Designing a minibinder for a STAS domain-containing protein from Eubacteriales

Target sequence: MIYTQVLGGNSKVYIKVKGYLNNNEIKTFVNDYRDKIKGIKTSKYNLIIDVDPFDADNFSDIKNVCMMFYKTGYKKIYLIDPNNYIMSNIKLNPIEKKMFLKAVKIVNSDLDIK

Starting binder sequence: DSSEEDKEFFEEFKKLKEKFKKNAGDEEARKKIFFEIFFVLISSSLVKTSEEIEKLIEELIDAFFEDSENALKKVLKVLDKLEKSFEEKIKQ

Predicted structure:
């Protein structure tokens, strides 16, 4: 499961990732994400990505989703990954890793965001 | 042909660099264009042929995220160095 919530009162876009992700679910998420953010000024919003343990048919799509998030142009991107699941399972070359660590702030909970 | 792919990459890189320069005064636009440039850079096989080019891309990332009044000037200088390096590689 992967889903998008726009929390306009807090200038946040919230992404939850958990369970199993097939190719159709990722495609559906991308379409839903793009529709939901059309009406907001993303440069004034923070993106929060909240990750529980998950599995996917194709982890290469996860890198493409990350690139989509970068190109959206959020004010800041936060990753809630207390078990270090993303960094432990996603293979990044040195350049990709440097961009990730510069562009994304890893936090333990949404209480660390504001 | 890999040479043709490298020339297409180089033309796209130059186009995005000029777009970045033209929009440098628009913080939102230059951020989006920067990530377009980043995507083009990491998608290119030409980048992986040179440790010098890889170091320049790391400098580019550092410069873009630098919290200083000179960050934009540094980004533009590194983009120019990258263009020269790509041009030299393609001529080989």
């Amino acid at each position: 499961m992967i889903y998008t919530q726009v929390l306009g009162g807090n200038s946040k876009v919230y992404i939850k990732v958990k369970g199993y992700l097939n190719n159709n679910e990722i495609k559906t998420f991308v379409n839903d994400y793009r529709d939901k953010i059309k009406g907001i000024k993303t440069s004034k919003y923070n993106l929060i990505i909240d990750v529980d343990p998950f599995d996917a048919d194709n982890f290469s799509d996860i890198k493409n989703v990350c690139m989509m998030f970068y190109k959206t142009g959020y004010k800041k991107i936060y990753l809630i990954d207390p078990n270090n699941y993303i960094m432990s399972n996603i293979k990044l070359n040195p350049i990709e890793k440097k961009m990730f660590l510069k562009a994304v702030k890893i936090v333990n909970s949404d209480l660390d965001i504001k | 042909d890999s040479s043709e792919e490298d020339k297409e990459f180089f033309e796209e890189f130059k186009k995005l660099k000029e777009k970045f320069k033209k929009n440098a005064g628009d913080e939102e636009a230059r951020k989006k264009i920067f990530f377009e440039i980043f995507f083009v850079l990491i998608s290119s096989s030409l980048v992986k042929t040179s440790e010098e080019i890889e170091k320049l891309i790391e400098e580019l990332i550092d410069a873009f995220f630098e919290d200083s009044e000179n960050a934009l000037k540094k980004v533009l200088k590194v983009l120019d160095k990258l263009e020269k390096s790509f041009e030299e590689k393609i001529k080989q």

All structures and binding changes here come from a computer model's assessment of each variant's interface, not from measurement.

Mutant 1. Would you expect F38I+E54A+D62Q to help the starting binder, our first parent, engage the target? Result: No, it is predicted to hinder engagement. In binder helix 2, F38 lies against target M67, I95 and M99, while the smaller I38 reaches only M99. In helix 4, A54 nearly loses target I95, and Q62 replaces salt bridges to target K98 and K102 with hydrogen bonds. Both reduced nonpolar contact and lost charge pairing may contribute.

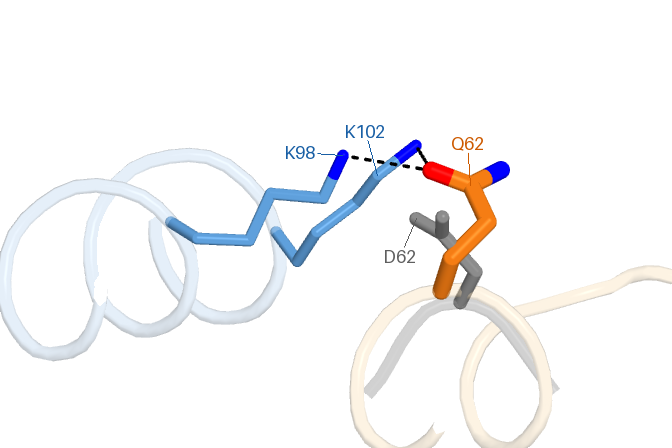
D62Q beside target K98 and K102, with the old side chain gray, the new one orange and target residues blue. Here and below, any dashes link polar atoms that lie close in one sampled model; the text follows the consensus of the predictions, so the two can differ.

Mutant 2. Does E28D+F39Y+K84I confer improved recognition of the target? Result: Yes, predicted recognition improves, and this mutant becomes the parent. In helix 2, the shorter D28 keeps its hydrogen bond to target S43 but gives up a salt bridge to K41. Y39 rests on target M67 and K71 as F39 does, and position 84 in helix 5 makes no lasting contact either way. These contacts do not explain the gain.

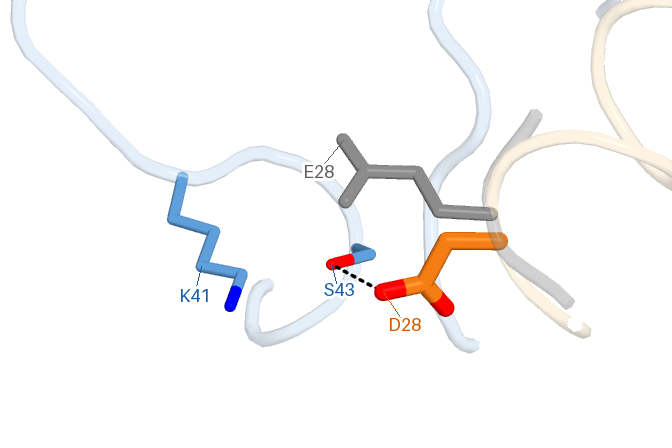
E28D with target K41 and S43.

Mutant 3. Does I57L+E58L+K81E strengthen binding to the target? Result: No, predicted binding stays about the same, so the parent is kept. In helix 4, L57 meets target I95 just as isoleucine does, while L58 retains target K98 and adds I95. Position 81 in helix 5 stays off the interface. The added nonpolar contact may be offset by removing an acid near a lysine.

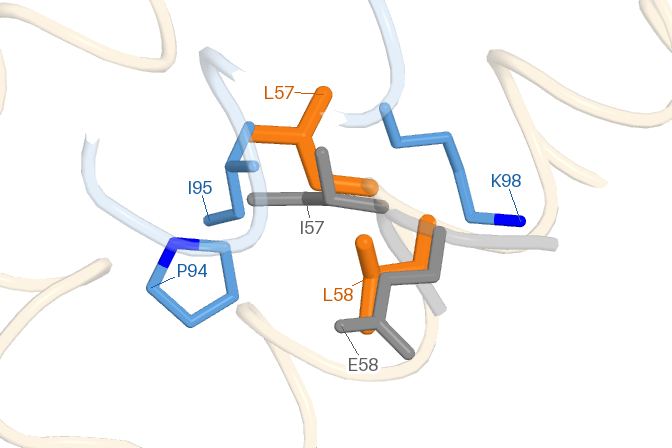
E58L and I57L with target P94, I95 and K98.

Mutant 4. If the D28S+I42P+F65Y variant were made, would it lose grip on the target? Result: Yes, its modelled grip would loosen greatly. S28 loses the hydrogen bond to target S43, while Y65 in helix 4 still covers target M99, K102 and A103. Binder I42 only grazes the target, but proline lacks a backbone amide hydrogen and may distort helix 2.

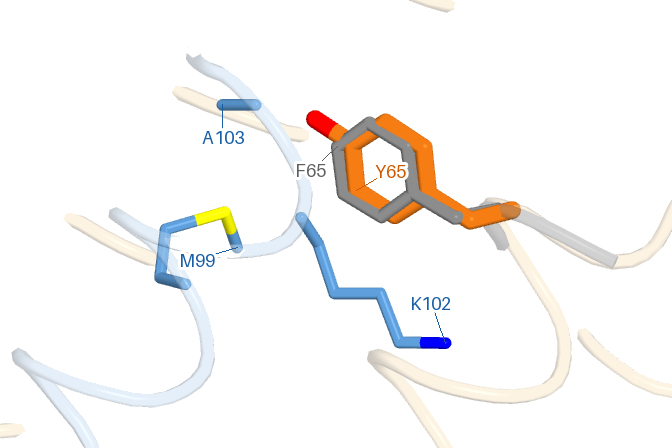
F65Y with target M99, K102 and A103.

Mutant 5. Evaluate S45P+E52K+V78I: better binder, worse binder, or equivalent? Result: About equivalent in the prediction, and the parent stays. These positions, in helices 3, 4 and 5 respectively, have no stable target contact before or after. That probably explains why even a proline and a charge reversal are tolerated.

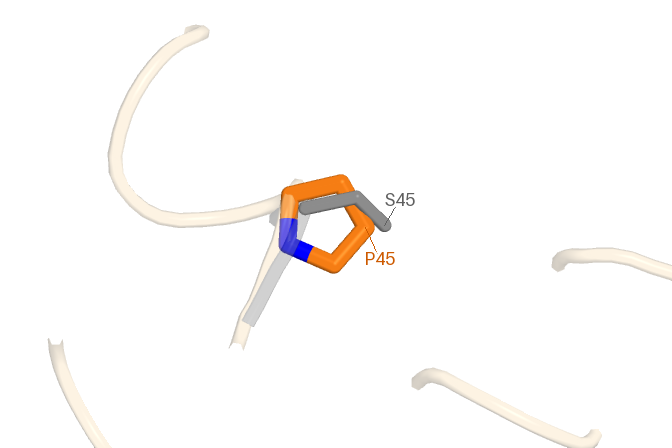
S45P, with no target residue near enough to draw.

Mutant 6. Would you expect D28E+I42A+E54D to help this binder engage the target? Result: No, the model expects poorer engagement. E28 regains the salt bridge to target K41, and D54 still touches target I95. However, A42 loses its light contacts with target M67, I95 and E96, and binder Y39 comes away from target K71. The restored salt bridge apparently cannot compensate for the rest.

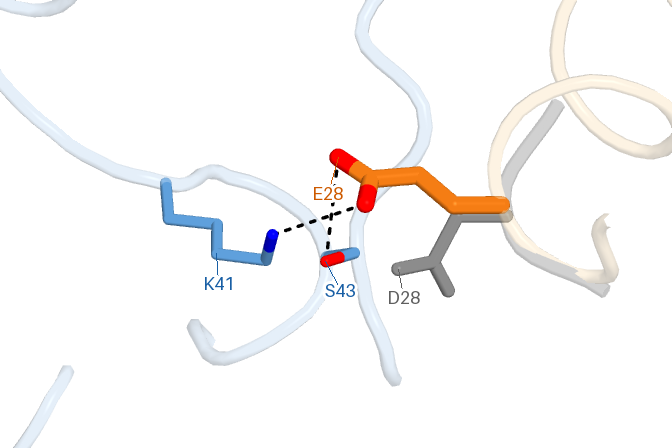
D28E with target K41 and S43.

Mutant 7. Does F35E+D62N+F65W confer improved recognition of the target? Result: No, predicted recognition worsens sharply. The model cannot place this binder reliably, so only the old contacts offer clues. In helix 2, F35 sits against target Y70, K71 and M99, where glutamate would bring charge into largely nonpolar packing. N62 removes the charge that pairs with target K98 and K102, and W65 may crowd its site.

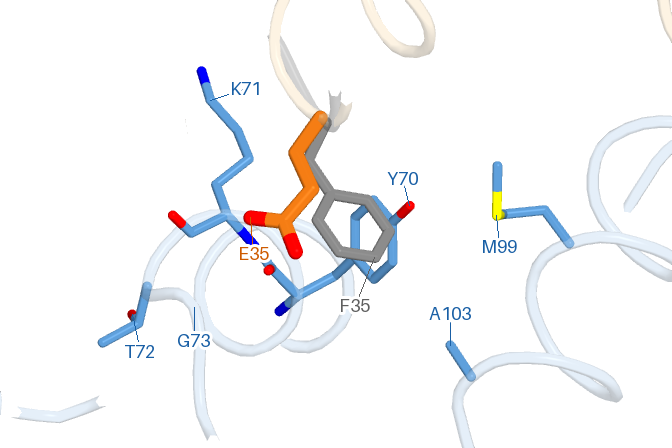
F35E with target Y70, K71, M99 and their neighbors.

Mutant 8. Does F35L+I57V+F65Y strengthen binding to the target? Result: No, computed binding gets much weaker. L35 keeps target Y70 and K71 but no longer reaches M99, while V57 and Y65 retain their partners. Binder D28, K31 and K32 also each lose a contact with target S43, K75 and G73, respectively. Leucine may be too small to seat helix 2, though the added hydroxyl of Y65 could also be costly.

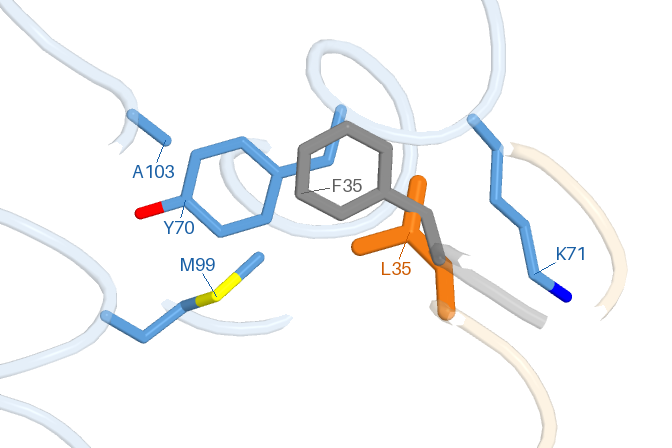
F35L with target Y70, K71, M99 and A103.

Mutant 9. If the K31W+F34V+V47F variant were made, would it lose grip on the target? Result: Yes, its predicted grip would be far looser. In helix 2, K31 hydrogen-bonds to the backbone of target Y74 and K75, which the bulky W31 fails to do. V34 falls short of target M99, and binder D28 and K32 lose their contacts too. F47 in helix 3 gains target N93 and I95, seemingly too little in return.

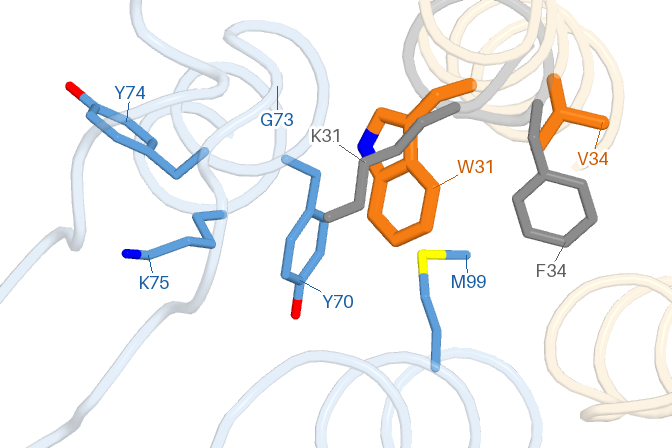
K31W and F34V with target Y70, G73, Y74, K75 and M99.

Mutant 10. Evaluate F34W+F35V+F65D: better binder, worse binder, or equivalent? Result: A much worse binder by prediction. No trustworthy bound arrangement emerges. In the parent, all three phenylalanines touch target M99. Enlarging one, shrinking another and charging the third probably dismantles the nonpolar cluster around that methionine.

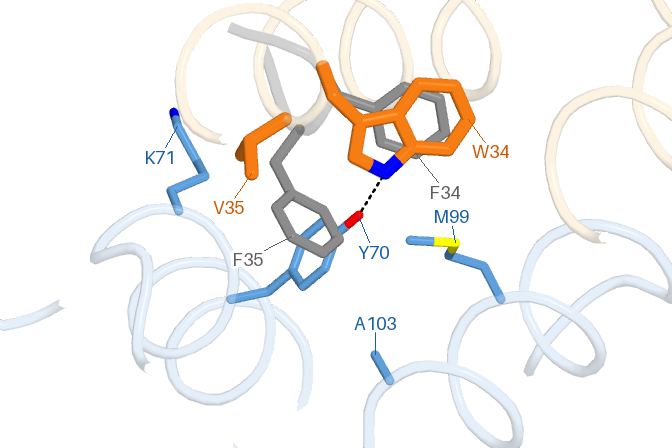
F35V and F34W with target Y70, K71, M99 and A103.

Mutant 11. Would you expect F35L+E54P+I61F to help this binder engage the target? Result: No, it is predicted to hinder engagement severely. The binder's placement is too uncertain to read new contacts. In helix 4, I61 normally fits against target K98, M99 and K102, where a phenyl ring may be too large. P54 could also disturb that helix, and L35 again removes an aromatic ring from helix 2.

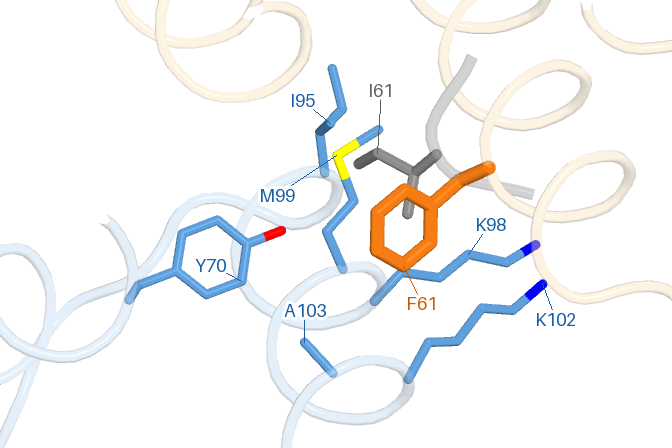
I61F with target K98, M99, K102 and surrounding residues.

Mutant 12. Does D28N+E36D+Y39I confer improved recognition of the target? Result: No, modelled recognition worsens. Along helix 2, N28 loses the hydrogen bond to target S43, and I39 leaves target K71 and only brushes M67. D36 gains a salt bridge to target K71. The helix seems to shift: binder F35 trades target M99 for M67, binder F38 and I42 pick up target E96, and contacts with target G73 and K75 disappear. The new contacts may be worth less than the old.

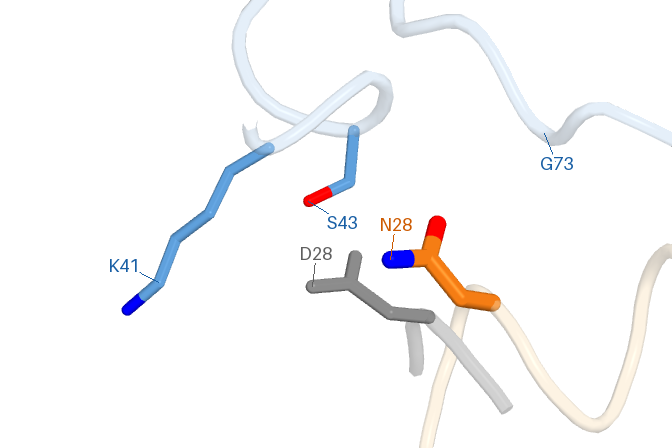
D28N with target K41, S43 and G73.

Mutant 13. Does D28L+F35Y+E54I strengthen binding to the target? Result: No, predicted binding gets weaker. Y35 keeps the ring's three partners, and I54 stays on target I95. L28 touches target S43 and G73, but its side chain cannot hydrogen-bond. Binder K31, K32 and Y39 lose contacts with target K75, G73 and K71, respectively. Poorer polar anchoring is a plausible cause, although the hydroxyl of Y35 may contribute.

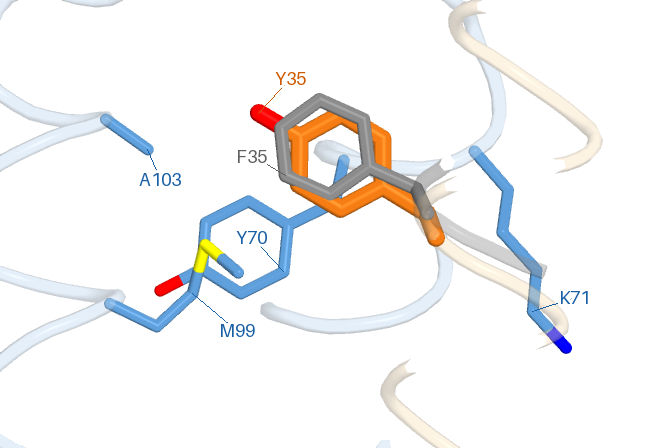
F35Y with target Y70, K71, M99 and A103.

Mutant 14. If the F38Y+D62M+F65M variant were made, would it lose grip on the target? Result: Yes, its grip is expected to loosen drastically. The model finds no dependable complex. Judging from the parent, Y38 would put a hydroxyl among nonpolar target M67, I95 and M99. M62 cannot form salt bridges to target K98 and K102, and M65 removes a ring from target M99, K102 and A103.

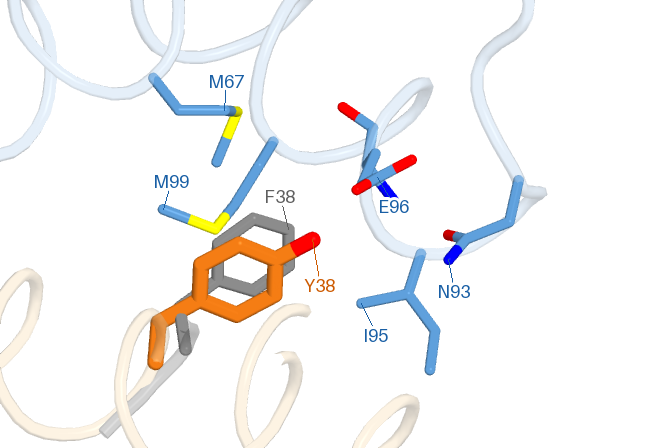
F38Y with target M67, N93, I95, E96 and M99.

Mutant 15. Evaluate K32V+Y39E+I57L: better binder, worse binder, or equivalent? Result: A better binder by prediction, and the new parent. E39 still lies along target M67 and K71 and adds a salt bridge to that lysine. Also in helix 2, V32 only skims target K71 and G73, whereas K32 rests on G73. L57 keeps target I95, which binder E58 now touches in place of E54. Adding a charge pair while preserving packing may explain the gain, but no mutant isolates it.

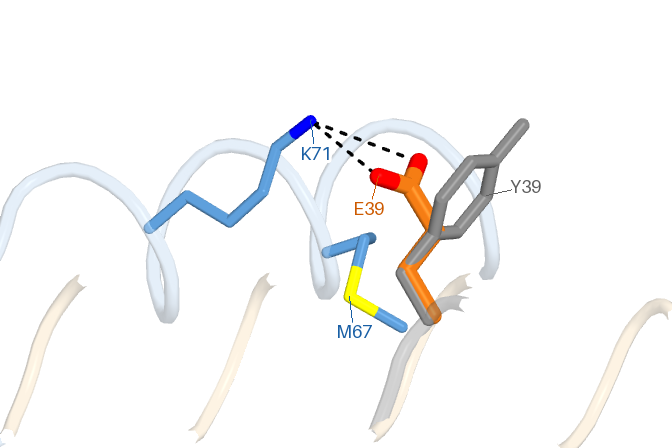
Y39E with target M67 and K71.

Mutant 16. Would you expect D28K+F35K+E58D to help this binder engage the target? Result: No, predicted engagement is far poorer. The bound position becomes unreliable, leaving the parent as our guide. K35 replaces a ring lying against target Y70, K71, M99 and A103 with a positive charge. K28 may be repelled by target K41, and the shorter D58 may not reach target I95 and K98.

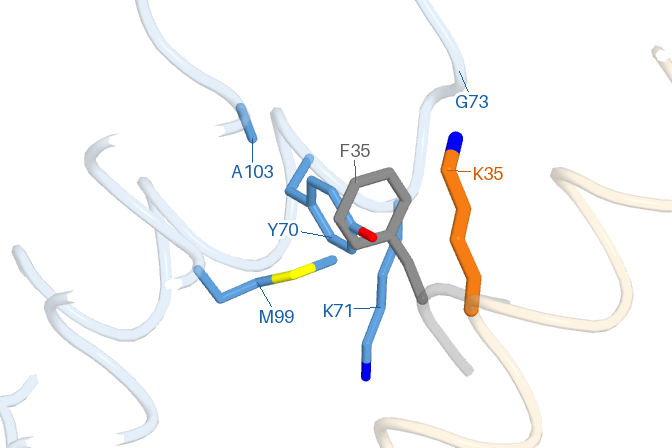
F35K with target Y70, K71, G73, M99 and A103.

The best design is mutant 15, which carries E28D+K32V+F39E+I57L+K84I relative to the start and is predicted to bind far better.

Final binder sequence: DSSEEDKEFFEEFKKLKEKFKKNAGDEDARKVIFFEIFEVLISSSLVKTSEEIEKLLEELIDAFFEDSENALKKVLKVLDKLEISFEEKIKQ

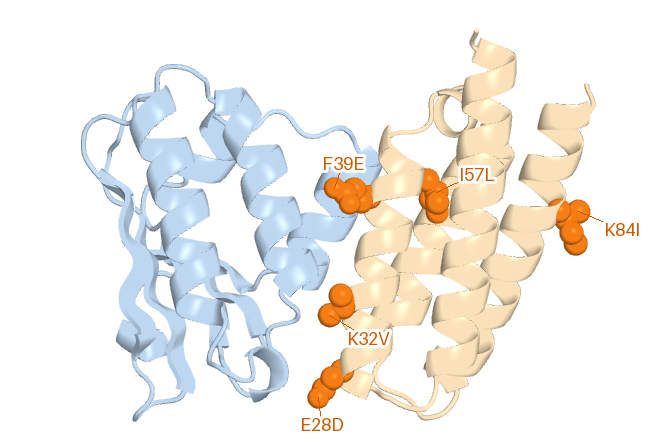
The final complex, with the target pale blue, the binder pale orange and side chains that differ from the start as orange spheres.

The predictions favor a nonpolar core on binder helices 2 and 4: F34, F35, F38, I61 and F65 around target M99, with leucine or isoleucine at 57 against target I95. Around that core they favor acids facing target lysines, with binder E39 at K71, E58 at K98, and D62 at K98 and K102. They also favor hydrogen bonds from binder D28 to target S43 and from binder K31 to the backbone of target Y74 and K75.

The predictions disfavor shrinking or charging the core rings, adding bulk or hydroxyls to the core, removing the charge at binder position 62, and placing proline in helix 2 or 4. Because every mutant combines several changes, these preferences for individual positions remain inferences.